# A nanobody against the flagellar export chaperone FliS

The target is FliS, a flagellar export chaperone from Gammaproteobacteria.

Target sequence: MRRAIKMYNHMNAQTQLTDASPHKVIQLLMAGAIDRLIKVSAMMENGSGNYHDTLANAIDIILALNSALDMEKGGEISENLNALYDYMQLQLVQANIEKDHKKVDEVVELIKTIKDGWDQISDQV

Starting nanobody, numbered sequentially rather than by an antibody scheme: QLQLVESGGGLVQAGGSMRLSCAASRNVVADVVGWHRQAPGKQRELVAKILVTKTKYADSVKGRFTISRDNTKNTVYLQMNSLKVEDTAVYYCAAKGVLSEVTYWGQGTQVTVSS

Modelled complex:
């Protein structure tokens, strides 16, 4: 959570924190991870650039998303999301080892799929 | 919308092997995909399910059945080994998005194990 809080604060430095619902915070984290991983994939494919900080930040966002799960109240949904986030982290580590941008692209598509479902959930506080 | 088409069923002798296929109309990497079966006079039961790399099996099939996926073909497989007469059932493929309450079902494929 600490890495994600730092990333969230950087992304939203000019936004009132008390105005952001938990649902909105998750939306922003997912968008932030997607944006970063698209850039990482492009740099990895080109074989150029210093993408390592950007990749580390995206992994930190995914860790924060994983840490935000309520495993006690979330039931099977939280268990399934945990499995997806764990898989994403493993795939990103392996993508960096192999310099395989296609694994990064896979993670982008997974987060987009989750975000599409998350965006359809009502934001009633 | 998701469509699932099962294939590979048929008649097999006890002790034999068979592989079922479930072809999906879209990529299902982010879905919980599973095989269920319904024997005559019984309720439909989960046989195996897969999400990314995690699998789960019914106790009655552990060590005999293996669920796997080929993402390039949007297909999930059930390899059934050491088949028993009690494995006779209609086998259904099912898929459910992680954040969805909707389960999509195939039409089923008959597996008959003769002794």
């Amino acid at each position: 959570m600490r890495r994600a809080i730092k990333m969230y604060n950087h992304m939203n430095a000019q936004t009132q924190l008390t105005d952001a619902s938990p649902h909105k915070v998750i939306q922003l984290l997912m968008a932030g991870a997607i944006d970063r991983l698209i850039k990482v994939s492009a740099m990895m494919e080109n074989g150029s650039g210093n993408y390592h900080d950007t990749l580390a930040n995206a992994i930190d966002i995914i860790l924060a998303l994983n840490s935000a799960l309520d495993m006690e109240k979330g039931g099977e949904i939280s268990e399934n999301l945990n499995a997806l986030y764990d898989y994403m982290q493993l795939q990103l580590v392996q993508a960096n080892i192999e310099k395989d941008h296609k694994k990064v692209d896979e993670v982008v598509e997974l987060i987009k799929t989750i975000k599409d479902g998350w965006d359809q959930i009502s934001d009633q506080v | 919308q998701l469509q699932l088409v099962e294939s590979g069923g048929g008649l097999v002798q006890a002790g034999g092997s068979m592989r079922l296929s479930c072809a999906a109309s879209r990529n299902v990497v982010a879905d919980v995909v599973g095989w269920h079966r319904q024997a005559p006079g019984k309720q439909r039961e989960l046989v195996a399910k897969i999400l990314v790399t995690k699998t789960k099996y019914a106790d009655s099939v552990k060590g005999r059945f293996t669920i796997s996926r080929d993402n390039t073909k949007n297909t999930v497989y059930l390899q059934m080994n050491s088949l028993k007469v009690e494995d006779t059932a209609v086998y259904y493929c099912a898929a459910k998005g992680v954040l969805s309450e909707v389960t999509y079902w195939g039409q089923g494929t008959q597996v008959t194990v003769s002794s």

All structures and outcomes here are computed predictions, not laboratory measurements.

## The nonpolar contacts of the three loops

The first candidate is Leu51→Asp/Leu99→Ala. In the starting nanobody, our initial template, Leu51 of CDR2 lies against target Asn80 and Leu84, and Leu99 of CDR3 against target Ile114, Gly117 and Trp118. The modelled interaction gets much weaker, and no reliable binding pose emerges. Putting a charge beside a leucine and shortening a hydrophobic contact could each be costly, but the pair cannot be separated.

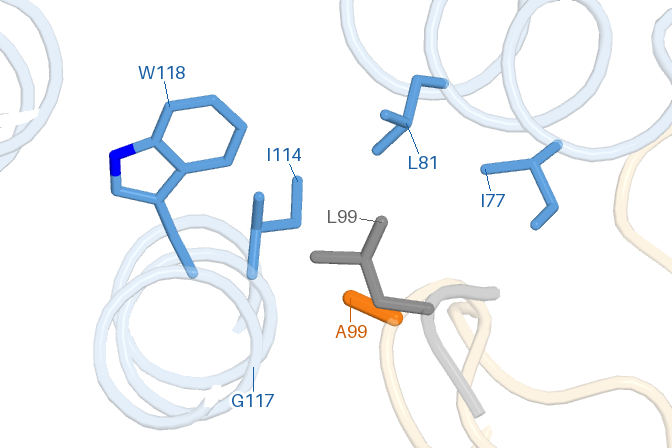
Leu99→Ala near target Ile114, Gly117 and Trp118, with the old side chain gray, the new one orange and target residues blue. Throughout, dashed lines are the polar contacts of just the one model drawn; the discussion ignores those that don't recur across predictions.

Ala30→Val/Val52→Phe enlarges a CDR1 residue resting on target Thr113 and a CDR2 residue resting on target Tyr87. This is predicted to be severely damaging. The nanobody's placement becomes uncertain, perhaps because one or both sites lack room against the target's helices.

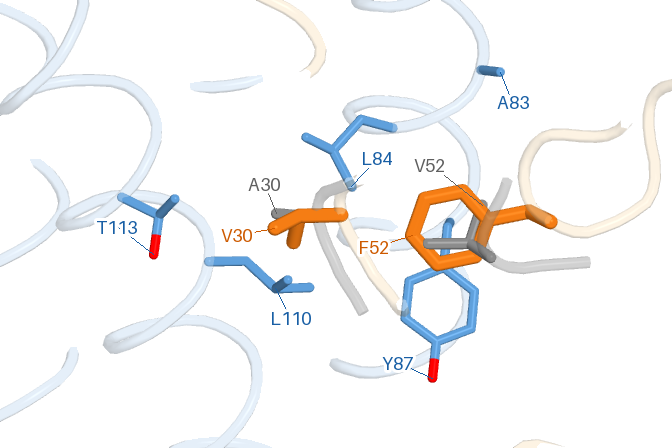
Ala30→Val/Val52→Phe with target Leu84, Tyr87, Leu110 and Thr113.

Val32→Glu/Leu99→Ile changes a CDR1 valine that grazes target Asn80, along with the leucine on the target's Trp118 patch. The pair is predicted to destabilize the complex, and leaves no dependable pose. Isoleucine is just as hydrophobic but branches nearer the backbone, so shape may matter, although the new charge could equally be responsible.

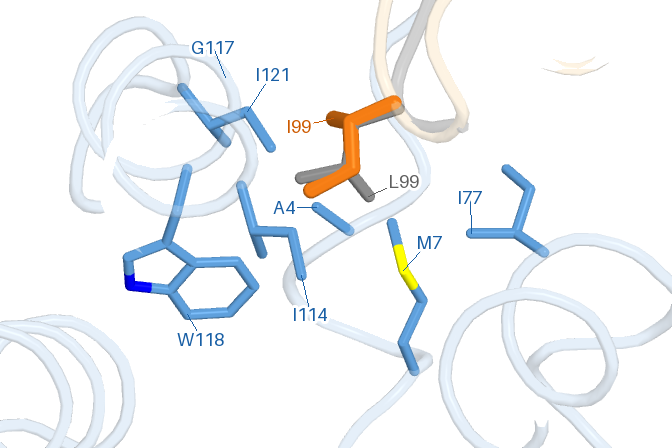
Leu99→Ile among target Ile77, Ile114, Gly117 and Trp118.

## CDR1 and CDR2 along the target's helices

Next comes Val29→Arg/Leu51→Thr. Val29 in CDR1 touches target Leu110, while Leu51 covers target Asn80 and Leu84. The modelled interaction gets stronger, and this candidate becomes the template.

In a shifted pose, Arg29 keeps the Leu110 contact, lies against and hydrogen-bonds to target Tyr87, and forms a salt bridge with target Glu106. Thr51 only brushes target Glu76 and Asn80. Binder Ala30 and Val52 now reach target Leu84, while Lys54 leaves target Ala83. Arginine plausibly suits this site because its aliphatic stem can cover nonpolar surface while its charged tip reaches polar partners, though the smaller residue at 51 may contribute too.

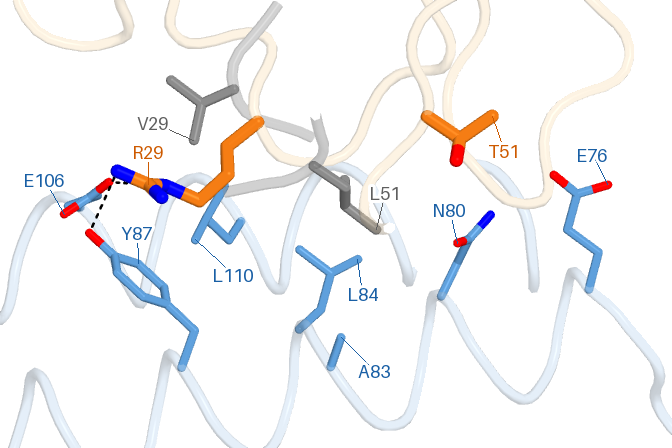
Val29→Arg/Leu51→Thr with target Asn80, Leu84, Tyr87, Glu106 and Leu110.

## The rim near target Gln120

Ser100→Gln lengthens a CDR3 residue that only skims target Gly117. It is predicted to be strongly deleterious. The nanobody moves, and Gln100 makes only glancing contact with target Ile77 and Gln120. A longer side chain may disturb the seating of the loop, but these light contacts do not explain so large a loss.

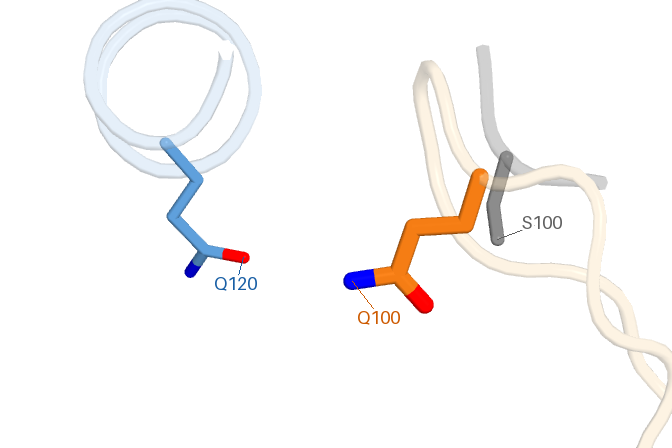
Ser100→Gln near target Gln120, with the old binder superimposed on the new pose.

In Val28→Ile/Val102→Leu, the CDR1 valine has no persistent target contact and the CDR3 valine just reaches target Gln120. The combination is predicted to be beneficial, and both mutations enter the template. Neither new side chain holds a contact with the target, so the contacts leave the gain unexplained.

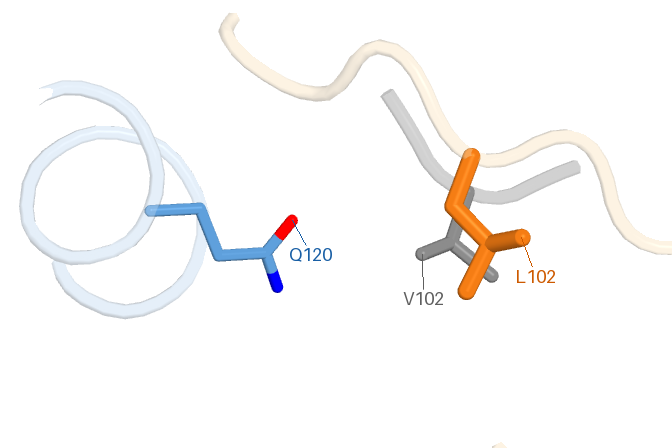
Val102→Leu beside target Gln120.

## The surface from target Tyr87 to Trp118

Arg29→Val/Thr53→Leu replaces the arginine that engages target Tyr87, Glu106 and Leu110, and a CDR2 threonine that hydrogen-bonds to target Asn80. The modelled interaction becomes far weaker.

Val29 retains only Leu110, and Leu53 settles on target Ala83 and Tyr87. As the pose shifts, binder Asn27 loses its hydrogen bond to target Glu106 and binder Lys54 its salt bridge to target Glu79. New contacts, including a salt bridge from binder Lys49 to target Glu76, apparently cannot make up for the lost polar network.

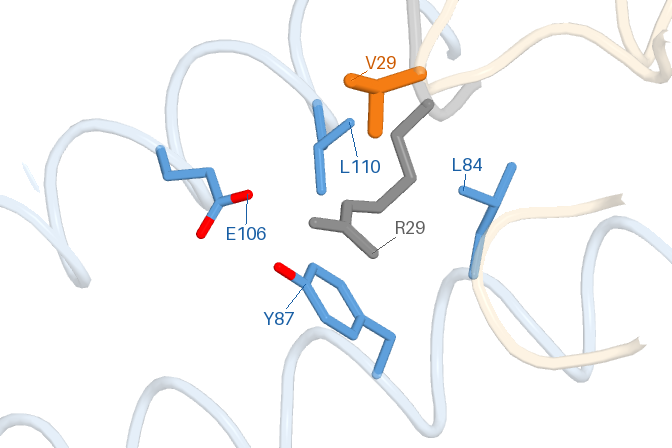
Arg29→Val with target Leu84, Tyr87, Glu106 and Leu110.

Val52→Ile adds a single carbon to a side chain seated on target Asn80 and Leu84. This is predicted to destabilize the complex greatly. Ile52 lies on target Ala83, Leu84 and Tyr87 in an altered pose. Some packing is gained elsewhere, but binder Arg29 loses its hold on Tyr87, and Asn27 its hydrogen bond to target Glu106. The likely lesson is that a little extra bulk in CDR2 can displace CDR1.

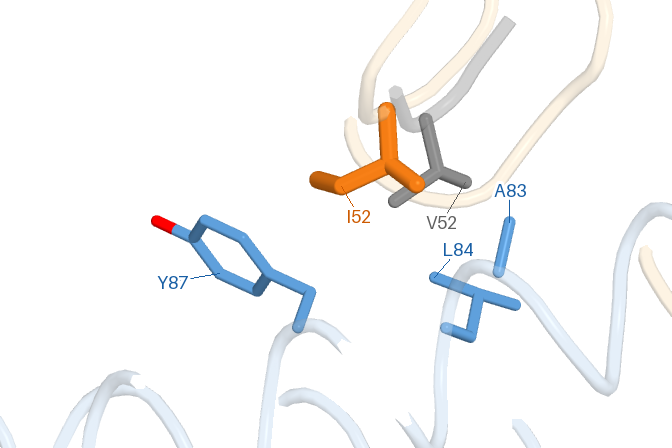
Val52→Ile with target Ala83, Leu84 and Tyr87, the old binder superimposed on the new pose.

Gly97→Ser/Leu99→Phe alters CDR3, where the glycine lightly touches target Thr113 and the leucine now contacts target Leu81, Gly117 and Trp118. The change is predicted to be highly damaging, with no trustworthy pose to inspect. The ring may not fit where leucine does, or the loop may need glycine's backbone freedom.

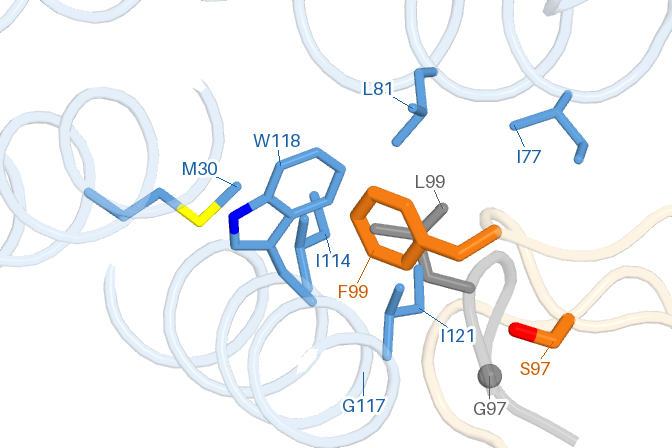
Gly97→Ser/Leu99→Phe with target Leu81, Ile114, Gly117 and Trp118.

Arg29→Val/Val52→Thr exchanges the arginine on target Tyr87, Glu106 and Leu110 and the valine on target Asn80 and Leu84. A much weaker modelled interaction results, and the docking is unresolved. Threonine has roughly valine's shape but would bring a hydroxyl near Leu84, possibly compounding the loss of arginine's polar bonds.

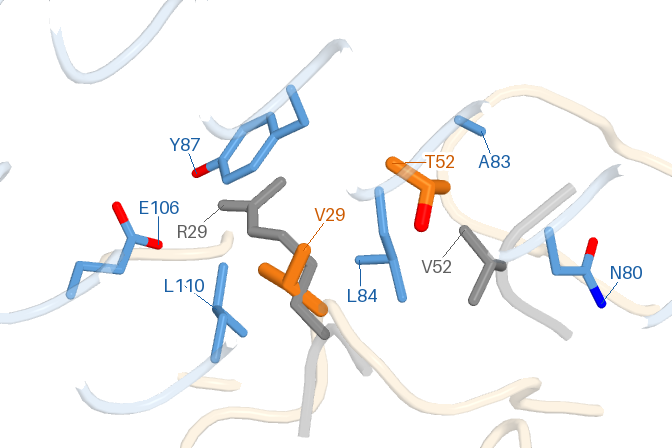
Arg29→Val/Val52→Thr with target Asn80, Leu84, Tyr87 and Glu106.

## Around target Thr113 and Asn80

Asp31→Tyr changes a CDR1 residue in marginal contact with target Thr113. It is predicted to stabilize the complex and is carried into the template. Tyr31 rests against Thr113, and CDR2 adjusts as well: Lys49 forms a salt bridge with target Glu76, Thr51 leans on that same glutamate, and Val52 gains a backbone hydrogen bond to target Asn80 as Thr53 loses its own bond there. The ring probably offers a better packing surface than a short carboxylate, though part of the benefit may come indirectly through CDR2.

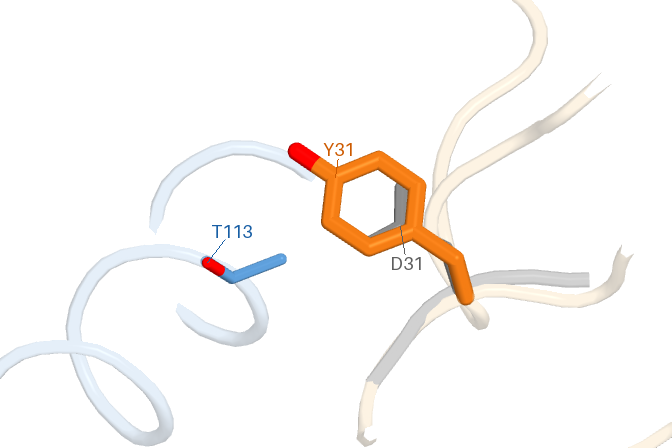
Asp31→Tyr beside target Thr113.

Val98→Gln/Leu99→Tyr acts on the CDR3 tip, where Val98 contacts target Asn80 and Leu84, and Leu99 sits among target Leu81, Ile114, Gly117 and Trp118. The pair is predicted to be very deleterious, and no clear binding mode survives. Both replacements are larger and more polar, which probably suits this mostly hydrophobic surface poorly.

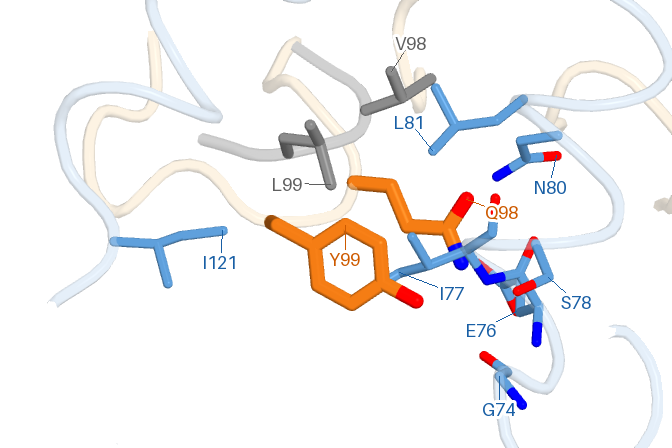
Val98→Gln/Leu99→Tyr, superimposed on the template's pose, near target Glu76, Ile77, Asn80 and Leu81.

Lys49→Arg/Thr51→Tyr changes the CDR2 lysine paired with target Glu76 and the threonine that touches Glu76 and hydrogen-bonds to target Asn80. Here the modelled interaction gets weaker. Arg49 finds no lasting partner, and Tyr51 touches Glu76 without the hydrogen bond. In CDR3, Val98 loses target Asn80 and Leu99 loses target Ile114. Keeping the positive charge is evidently not enough, perhaps because one or both larger side chains upset the local geometry.

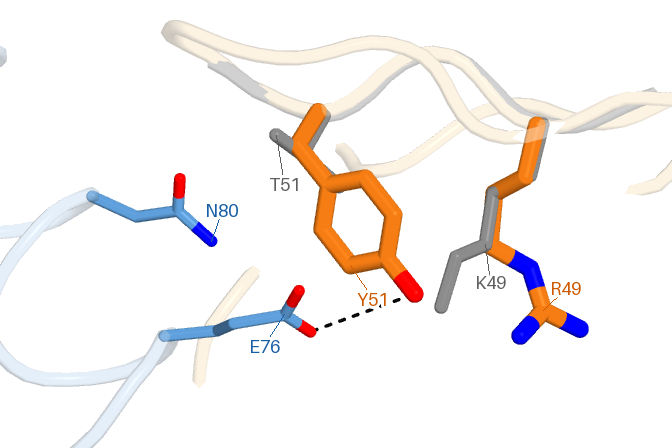
Lys49→Arg/Thr51→Tyr with target Glu76 and Asn80.

## The hydrophobic patch and the edges of the site

Leu99→Glu changes only the residue lodged among target Leu81, Ile114, Gly117 and Trp118. It is predicted to destabilize the complex severely, and the nanobody cannot be placed with confidence. The probable cost is stripping water from a carboxylate in a nonpolar site, on top of losing leucine's fit.

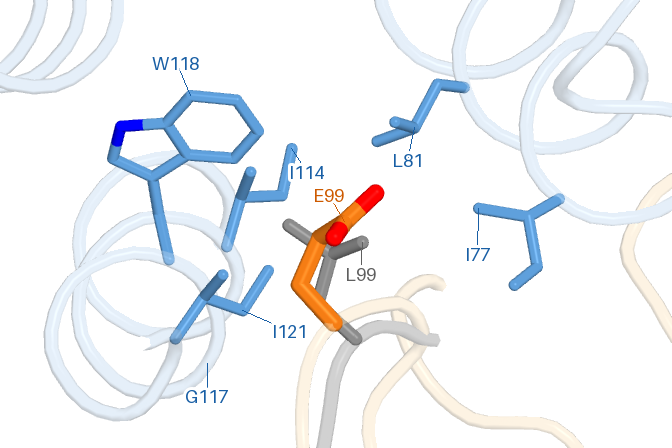
Leu99→Glu among target Leu81, Ile114, Gly117 and Trp118.

Arg29→Val/Thr53→Gln replaces the arginine spanning target Tyr87, Glu106 and Leu110, plus a threonine that now only grazes target Glu79, Asn80 and Ala83. The prediction is that this is strongly damaging. Val29 touches Tyr87 and Leu110 but makes neither the hydrogen bond nor the salt bridge, and Gln53 rests on Ala83. Binder Val52 trades Asn80 for Ala83 and Tyr87, while Thr51 leaves target Glu76. Nonpolar contact at 29 seems a poor substitute for arginine's polar bonds, although Gln53 may share the blame.

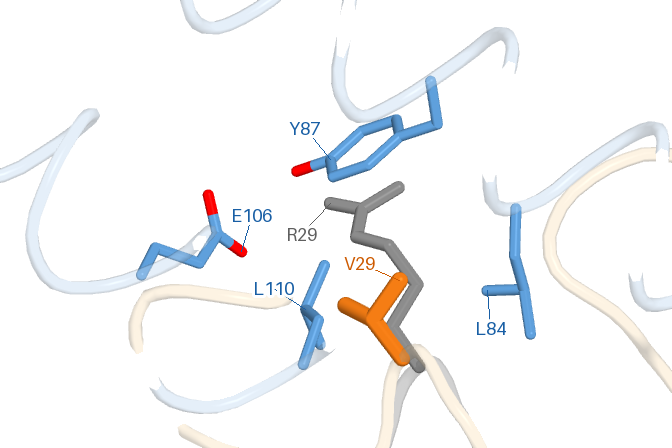
Arg29→Val near target Tyr87, Glu106 and Leu110.

Leu102→Val restores the original residue at a CDR3 position with no persistent target contact. The mutation is predicted to be neutral, and the template keeps leucine. Val102 brushes target Gln120, and binder Leu99 loses target Ile114 without evident cost. This hints that Ile28 mattered more in the earlier Val28→Ile/Val102→Leu pair, though it is never tested alone and the template has since changed.

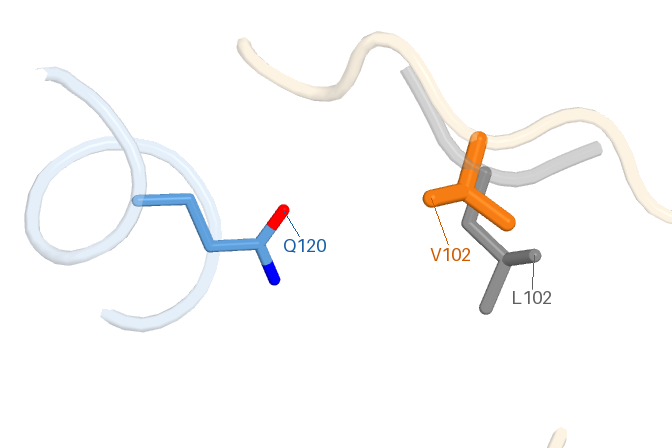
Leu102→Val beside target Gln120.

## The whole interface

The best design carries Val28→Ile/Val29→Arg/Asp31→Tyr/Leu51→Thr/Val102→Leu. Its modelled interaction is much stronger than the starting nanobody's, and its interface is predicted with confidence.

Final sequence: QLQLVESGGGLVQAGGSMRLSCAASRNIRAYVVGWHRQAPGKQRELVAKITVTKTKYADSVKGRFTISRDNTKNTVYLQMNSLKVEDTAVYYCAAKGVLSELTYWGQGTQVTVSS

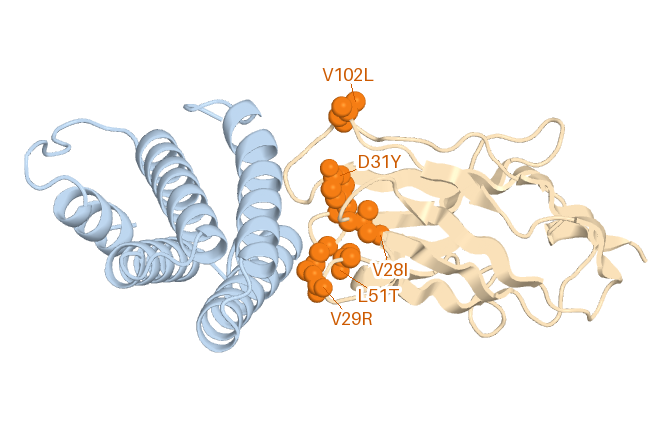
The final complex, with the target pale blue, the binder pale orange and side chains that differ from the start as orange spheres.

The predictions favor a closely fitted aliphatic center: binder Leu99 on target Leu81, Ile114, Gly117 and Trp118, binder Val52 and Val98 on target Asn80 and Leu84, and binder Ala30 on target Leu84 and Thr113. Every candidate that replaces Leu99 or Val52 fares worse, although only Leu99→Glu and Val52→Ile isolate those positions.

Around that center, they favor polar partners for the target's glutamates: Arg29 and Asn27 for Glu106, Lys49 for Glu76, and Lys54 for Glu79. Arg29, always changed alongside another residue, also engages target Tyr87 and Leu110. A small hydrogen-bonding Thr51 facing target Asn80 and an aromatic Tyr31 on target Thr113 complete the interface, while position 102 accepts valine or leucine.

The predictions disfavor charge at binder position 99, extra bulk at 52 and glutamine at 100. With less certainty, since the evidence comes from paired mutations, they also argue against reshaping Leu99, giving up Arg29, or enlarging residues 49 and 51 together.